The starting design is a 120-residue nanobody (VHH) modelled against an ArnR1-like winged helix-turn-helix domain-containing protein from Capnocytophaga. Its CDR1 lies against a target helix and the neighbouring loops, CDR2 runs along a loop bearing aromatic side chains, and CDR3 reaches from another loop to a helix near the C-terminus.

Target sequence: METKEEKIREMCKLIILHISSKKVINTSFAFRNIFSNLLGFIVDEASIIHELLLEGKLVSDGVFDNSTFYKSVSCTEKGKKYYNDNIHKIDIIESDFPDKKLEMLQFYLGLKRPS

Starting nanobody: EVQLVESGGRLVRTGGSLRLSCAASGLTSNIDLDSWFRQAPGKEREVVADIIVSGGGTWHADFVKGRFTISRDNAKNTVYLQMNSLKPEDTAVYYCAREVDEFLDVIYHWGQGTQVTVSS

A model of the two together, with the target as the first chain:
């Protein structure tokens, strides 16, 4: 049904919504770092955040000058609803994640309590 | 333990210039953002400027645009605020702040502040 790329994008979307529902994230650069460490490659987080902003699932104070990074990202009630409706439907391709990375993924998705 | 220490605040005349510095002690790896805030007497603390550690993206509040410039020296892990065309309403305690990624959390650290006073 969905491609691997589409599944990864949805996963990243849910991670952004979960993290930004806990606190305001002062720069979306944090997500660049989170995804790089989690996945081992650069994700276009700006594209994902832009989509979520257009859909009213996030709010932001705009984009930093001469960059693609968003300022003061936080999750709206619509974003929280989307997360809640979709978090248990996510199809994680476990073979793409070593055990340590899978544990990090589950934590960022809000599916595992931190130790 | 991370500590941020501001310096450079002093009394200057209207129209003058001043450069604030913020140095860090302790480990400061995985830095996302450096910021300057200010707080005038009887007012709430407000963000003045931000700089993304990598890539150099900046943001400046409208009330300081064209007058203040945030910058960073990556080798010294130090952030600066160049303040030009100072006005009496810029009088405040200026704080630096730093957002870091630490142990799967995003954490914000604050300095102690430095007083800037602009006389007419």
């Amino acid at each position: 049904m969905e491609t691997k790329e589409e599944k990864i994008r949805e996963m990243c979307k849910l991670i952004i919504l979960h993290i930004s529902s806990k606190k305001v994230i002062n720069t979306s650069f944090a997500f660049r770092n989170i995804f790089s460490n989690l996945l081992g490659f650069i994700v276009d987080e700006a594209s994902i955040i832009h989509e979520l902003l257009l859909e009213g699932k996030l709010v932001s104070d705009g984009v930093f000058d001469n960059s693609t990074f968003y300022k003061s990202v936080s999750c709206t009630e619509k974003g929280k609803k989307y997360y809640n409706d979709n978090i248990h439907k996510i199809d994680i391709i476990e073979s793409d994640f070593p055990d340590k990375k899978l544990e990090m993924l589950q934590f960022y998705l809000g599916l595992k309590r931190p130790s | 333990e991370v500590q941020l220490v501001e310096s450079g605040g002093r009394l200057v005349r209207t129209g003058g210039s001043l450069r604030l510095s913020c140095a860090a002690s302790g480990l400061t790896s995985n830095i996302d953002l450096d910021s300057w805030f200010r707080q005038a007497p009887g007012k709430e603390r407000e963000v003045v400027a931000d700089i993304i550690v990598s890539g150099g993206g900046t943001w400046h509040a409208d009330f300081v645009k064209g007058r203040f410039t945030i910058s960073r020296d990556n080798a010294k892990n130090t952030v600066y605020l160049q303040m030009n065309s100072l006005k009496p309403e810029d009088t405040a305690v200026y704080y630096c702040a730093r957002e870091v990624d630490e142990f799967l959390d995003v954490i914000y650290h604050w300095g102690q502040g430095t007083q800037v006073t602009v006389s007419s």

Numbering is sequential along each chain and follows no antibody scheme. Binder L33, I52 and W59 gather around target F64, and binder T58 pairs its backbone with that of target D65. Binder D50 and D105 form salt bridges with target K71 and K23, respectively. Every structure and outcome described here is a computed prediction, not a laboratory measurement. Each candidate makes one or more swaps in the parent, the best nanobody so far, and is compared with it.

Owing to E99L, the complex is predicted to weaken. In the parent, this CDR3 glutamate hydrogen-bonds to both the side chain and the backbone of target N26. Leucine has no polar group to do the same, a likely cause, although the candidate's pose is too uncertain to interpret.

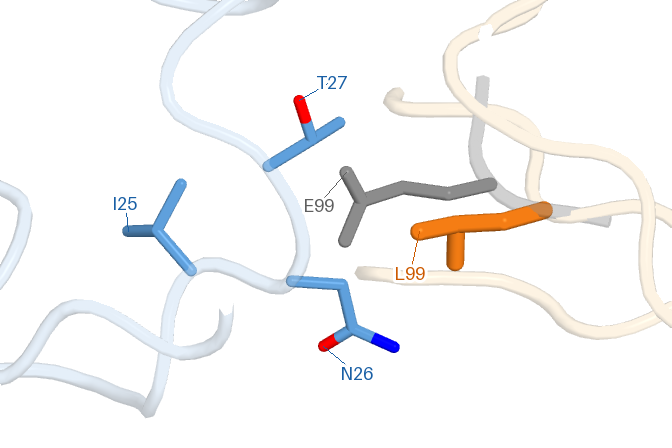
E99L beside target I25, N26 and T27, with the old side chain gray, the new one orange and target residues blue. These views use one predicted model apiece and draw its polar contacts as dashes; the text follows the consensus of the predictions, so the two can differ.

I52S: a far worse binder, by prediction. The CDR2 isoleucine rests among target F29, F64 and F69, and with serine no reliable placement emerges. A small hydroxyl-bearing side chain probably leaves these rings poorly covered.

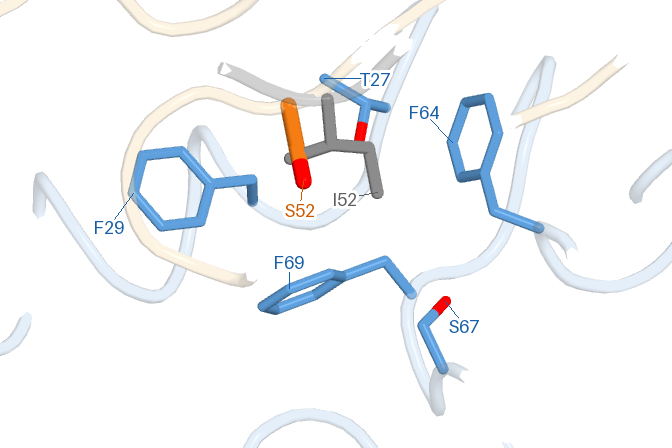
I52S with target F29, F64 and F69.

Incorporating G57S is expected to leave affinity about the same, and the swap is not kept. The CDR2 glycine only grazes target F64, D65 and S67, and serine adds merely a faint contact with N66.

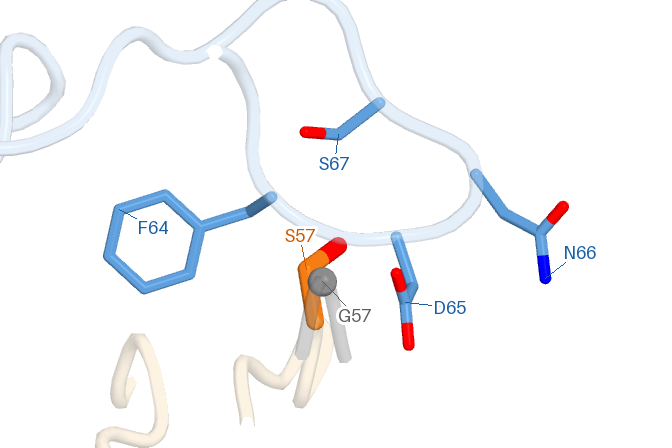
G57S beside target F64, D65, N66 and S67.

With W59N, the modelled complex weakens. The CDR2 tryptophan lies against target F64 and K71, offering a broad ring suited to both an aromatic neighbour and a lysine chain. Asparagine presumably cannot replace that surface, though its contacts cannot be assigned with confidence.

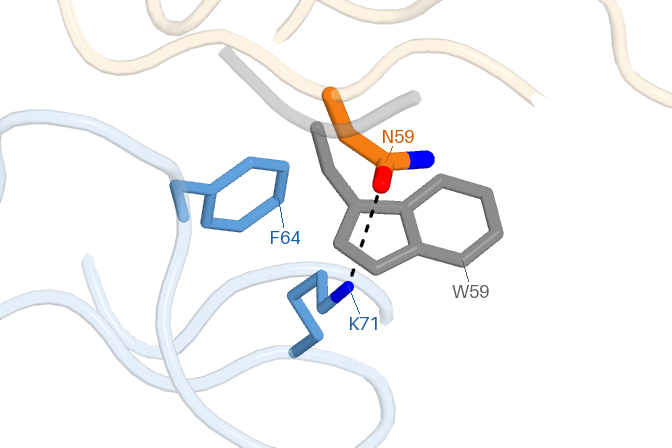
W59N with target F64 and K71.

E99D gives a worse predicted binder. Aspartate keeps the charge of the glutamate that bonds to target N26 but is a methylene shorter, and the pose becomes uncertain. Taken with E99L, this suggests that the position needs reach as well as polarity.

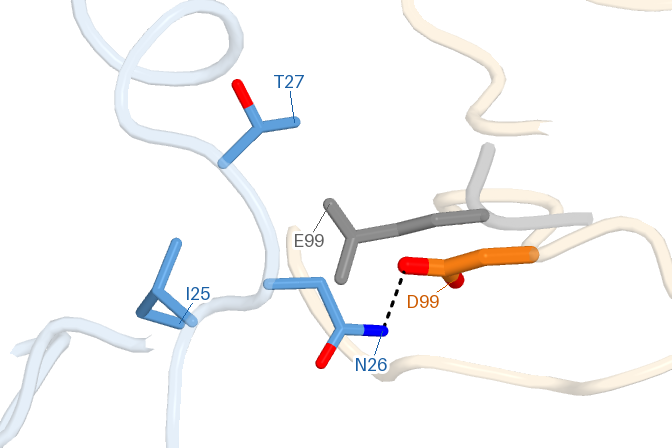
E99D beside target I25, N26 and T27.

Incorporating D32V is predicted to boost affinity, and this candidate becomes the parent. The CDR1 valine gives up aspartate's hydrogen bond to target N33 but stays against F29 and A30, a nonpolar patch that probably prefers an uncharged neighbour. CDR3 also adjusts. Binder F103 meets target M104 and binder Y108 hydrogen-bonds to target N26, while binder D105 and V106 lose their links to target K23 and binder E99 releases the N26 backbone.

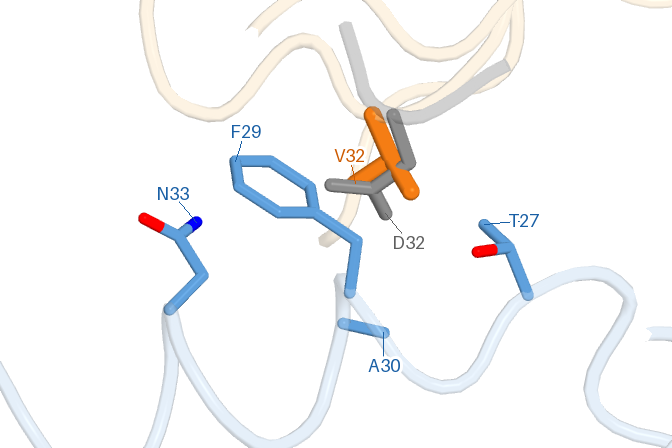
D32V with target F29, A30 and N33.

Owing to N30F/L33I, the computed complex weakens. In CDR1, phenylalanine settles against target N33, where asparagine only skimmed N33 and N37, and isoleucine retains leucine's contacts with target T27 and F64. These contacts do not explain the decline, and the candidate does not separate the swaps.

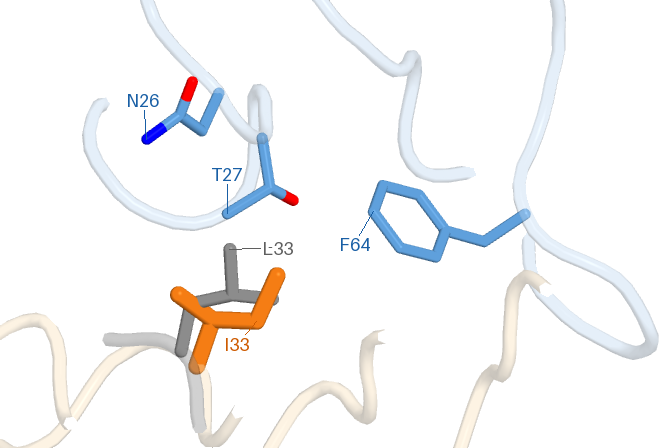
The L33I swap beside target N26, T27 and F64.

V32P/L33F: a poorer binder in the model. Proline keeps target F29 but loses A30, and phenylalanine meets target N26 and T27 while leaving F64. Binder D105 regains its salt bridge to target K23 as binder F103 leaves target M104. Reduced nonpolar coverage may be responsible, through either swap or both.

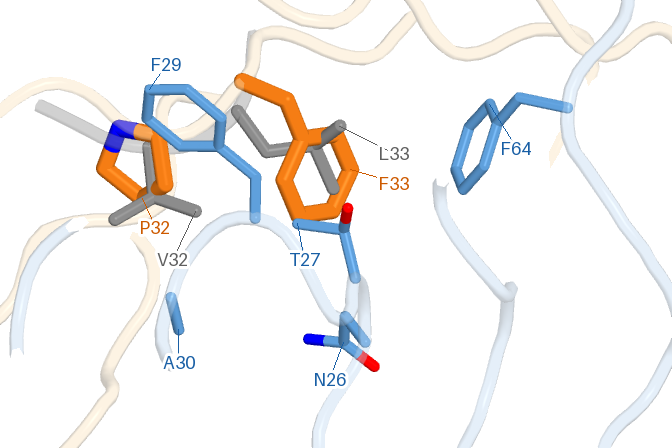
V32P/L33F with target N26, T27, F29, A30 and F64.

Incorporating L33M/G55D raises predicted affinity, and both swaps pass into the parent. Methionine holds target F64 but lets go of T27. In CDR2, where glycine only brushed target N66, aspartate hydrogen-bonds to S67 and rests against S67 and F69. This new grip may outweigh the packing lost by binder V32, I52 and F103 on target A30, F29 and M104, respectively, but neither swap can be credited alone.

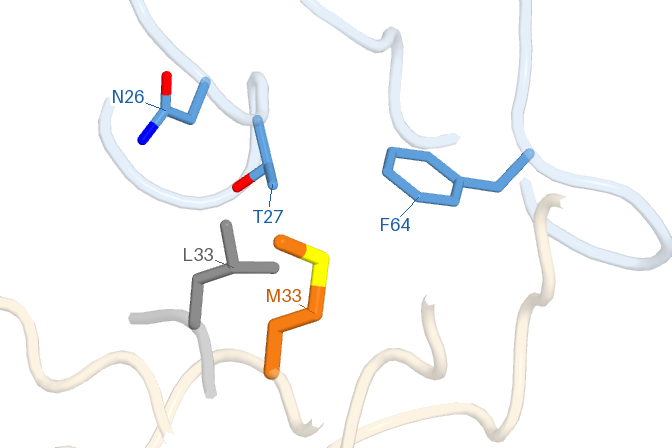
The L33M swap beside target N26, T27 and F64.

With V32I, the complex is predicted to hold about as before, so valine stays. Both side chains lean on target F29, and the extra carbon finds no new partner. At target K23, a salt bridge from binder D105 and a backbone hydrogen bond from binder V106 replace the backbone bond from binder L104.

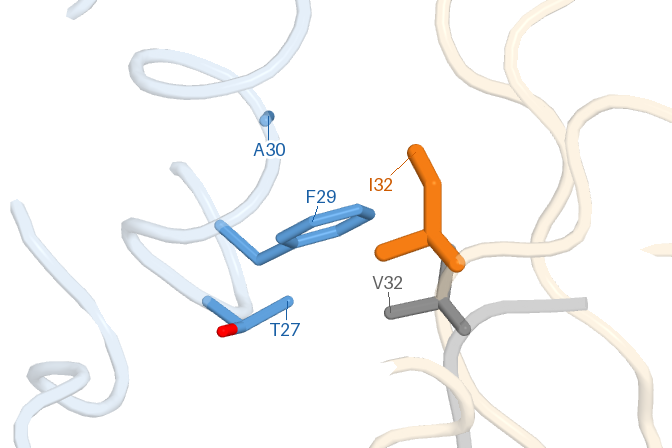
V32I with target T27, F29 and A30.

V32G/D55G: a far worse predicted binder. Binder position 32 loses target F29 and has no stable partner, while position 55 loses its hydrogen bond to target S67 and only skims F29 and F69. New contacts of binder I31 with target N33 and binder I52 with target F29 evidently do not compensate. Lost side-chain surface and more flexible loops could both contribute.

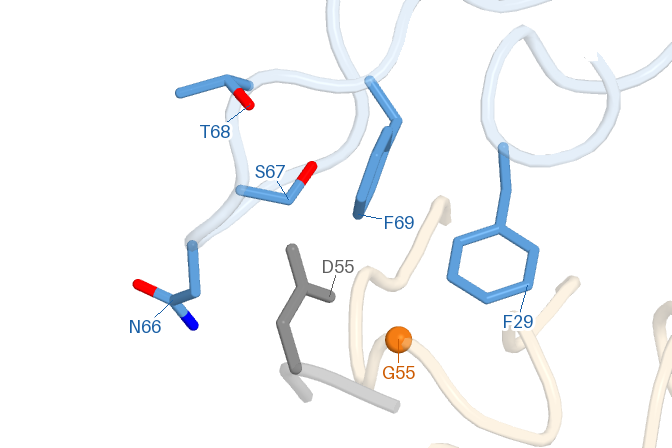
The D55G swap with target F29, S67 and F69.

Incorporating M33I is expected to reduce affinity. Isoleucine keeps target F64 and adds T27, and binder Y108 gains a hydrogen bond to target N26, so the contacts alone do not account for the loss. Flexible methionine may fit this site better than a side chain that branches close to the backbone.

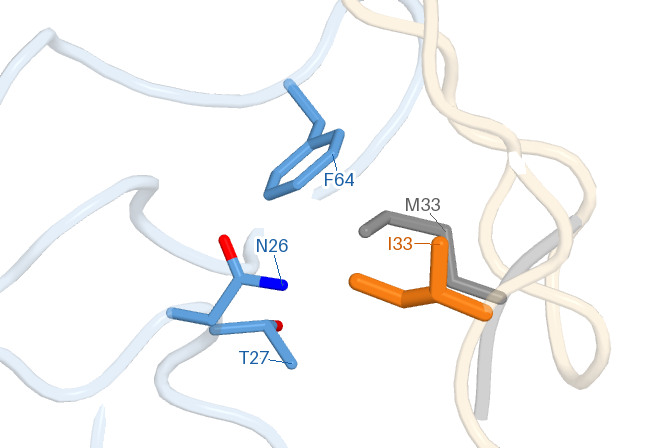
M33I beside target N26, T27 and F64.

With F103Y, the modelled complex is about as strong as before, and the parent stands. The CDR3 phenylalanine makes only glancing contact with target N37 and Y108 in this parent, and tyrosine finds no consistent partner. There appears to be little interaction to lose.

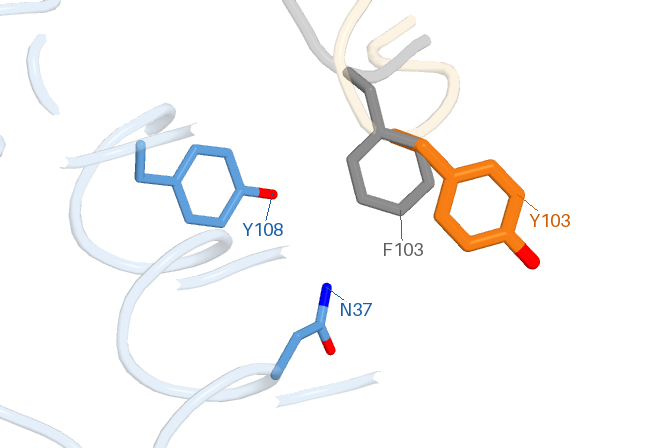
F103Y with target N37 and Y108.

D101T: a better predicted binder, and the new parent. The CDR3 aspartate hardly engaged target A30 and N33, whereas threonine nestles against A30, N33 and I34 and hydrogen-bonds to N33. Its methyl and hydroxyl groups plausibly suit this partly nonpolar helix face better than a charge does. Binder N30 also gains a hydrogen bond to target N37 and binder V32 adds target A30 and N33, although binder L104 loses its backbone bond to target K23.

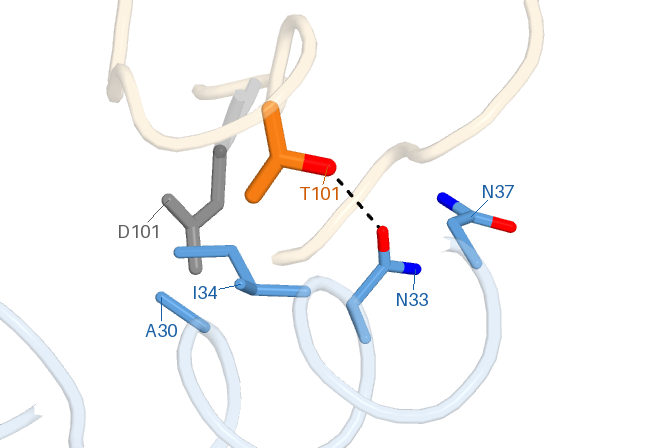
D101T with target A30, N33, I34 and N37, the old binder superimposed on the new pose.

Incorporating G57S into this parent sharply reduces predicted affinity. Glycine and serine both lie lightly along target F64 to S67, but binder D55 now loses its hydrogen bond and packing with target S67, and binder E99 its bond to target N26. Added packing elsewhere, on target F64, I25 and N26, does not make up for this. The same swap was neutral in the starting design, so serine may disturb a loop arrangement that matters once D55 is present.

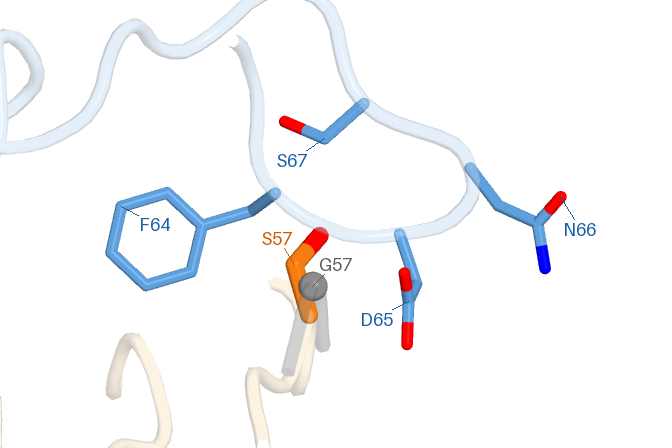
G57S alongside target F64, D65, N66 and S67.

Owing to N30Y/D55V, the complex is expected to weaken. Tyrosine preserves a hydrogen bond to target N37, lies against it, and bonds through its backbone to target N33. Valine keeps target F69 but loses S67, and binder T101 loses its hydrogen bond to target N33. The missing polar contacts are a plausible cause, though the swaps are not tested separately.

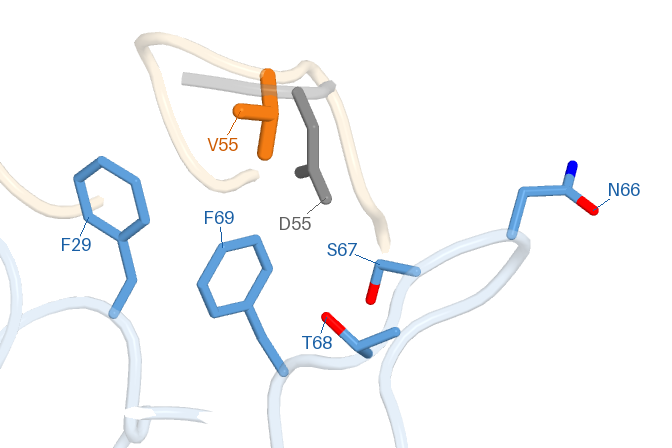
The D55V swap with target F29, S67 and F69.

V32G: a much worse binder, as computed. Valine sits against target F29, A30 and N33, whereas glycine scarcely reaches F29. Farther away, binder D55 loses packing with target S67 and binder E99 its hydrogen bond to target N26. This isolated swap suggests that valine both covers the helix and helps seat the other loops.

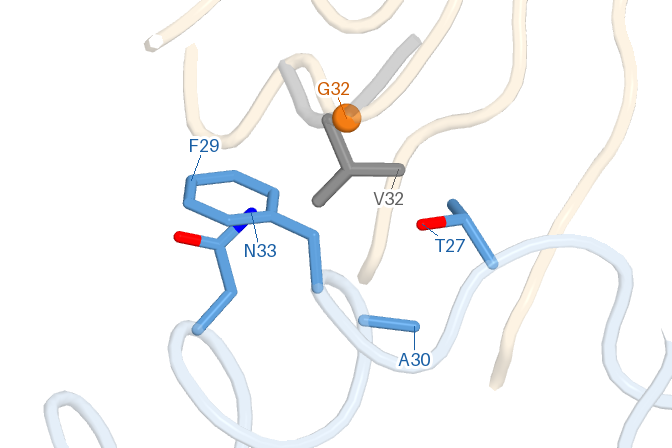
V32G with target F29, A30 and N33.

Incorporating F103Y/V106D lowers modelled affinity. In this parent, binder F103 lies among target L38, M104 and L105, and tyrosine keeps no lasting contact there. Aspartate hydrogen-bonds to target N26 in place of valine's backbone bond to K23, and binder N30 and V32 lose contacts with the target helix. A hydroxyl may be unwelcome in the nonpolar patch, but F103Y alone was neutral in an earlier parent, so the cause remains open.

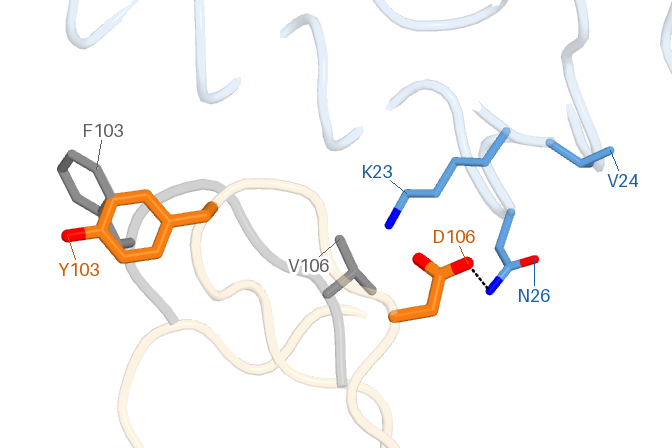
F103Y/V106D with target K23, V24 and N26, the old binder superimposed on the new pose.

With S54V, the predicted strength of the complex stays about the same, and the swap is not kept. The CDR2 serine already meets target F29, and valine extends that contact to F69 without evident benefit.

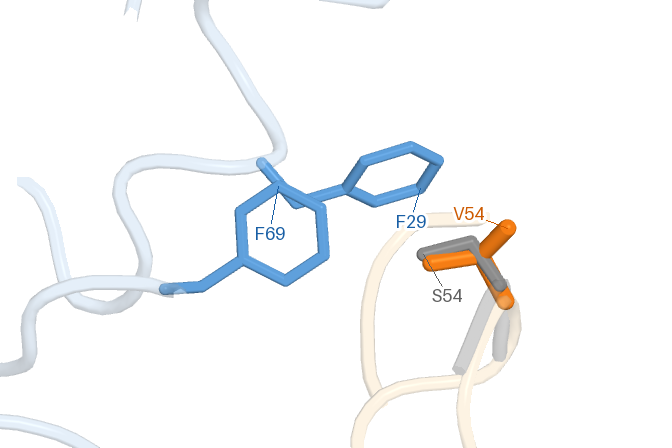
S54V with target F29 and F69.

The best design overall is the D101T candidate, which carries D32V/L33M/G55D/D101T. It is predicted to bind far better than the starting design, with a confidently modelled interface.

Final nanobody: EVQLVESGGRLVRTGGSLRLSCAASGLTSNIVMDSWFRQAPGKEREVVADIIVSDGGTWHADFVKGRFTISRDNAKNTVYLQMNSLKPEDTAVYYCAREVTEFLDVIYHWGQGTQVTVSS

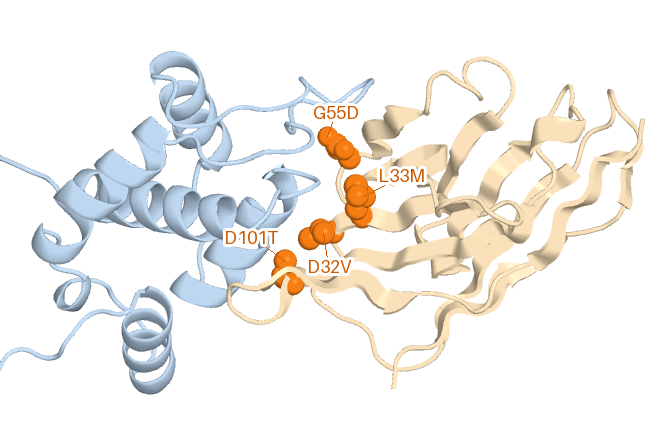
The whole final complex, with the target pale blue, the binder pale orange and the side chains of D32V/L33M/G55D/D101T as orange spheres.

The predictions favor a binder that covers target F29, F64 and F69 with substantial nonpolar side chains: isoleucine at binder position 52, tryptophan at 59, and methionine in preference to isoleucine at 33. Against the target helix around A30 and N33, they favor compact, uncharged residues, namely valine or isoleucine at binder position 32 and threonine at 101. In the best design, binder F103 also covers the nonpolar patch at target L38, M104 and L105.

Around this core, the favored polar residues are a full-length glutamate at binder position 99, reaching target N26, and aspartate at 55, meeting target S67, although the latter is only tested alongside other swaps. The salt bridge from binder D50 to target K71 and the backbone pairing of binder T58 with target D65 appear in both the starting and final designs but are not probed. The predictions argue against glycine or aspartate at binder position 32, small polar replacements at 52 or 59, a shorter or nonpolar side chain at 99, and serine in place of G57 once the rest of this interface is established.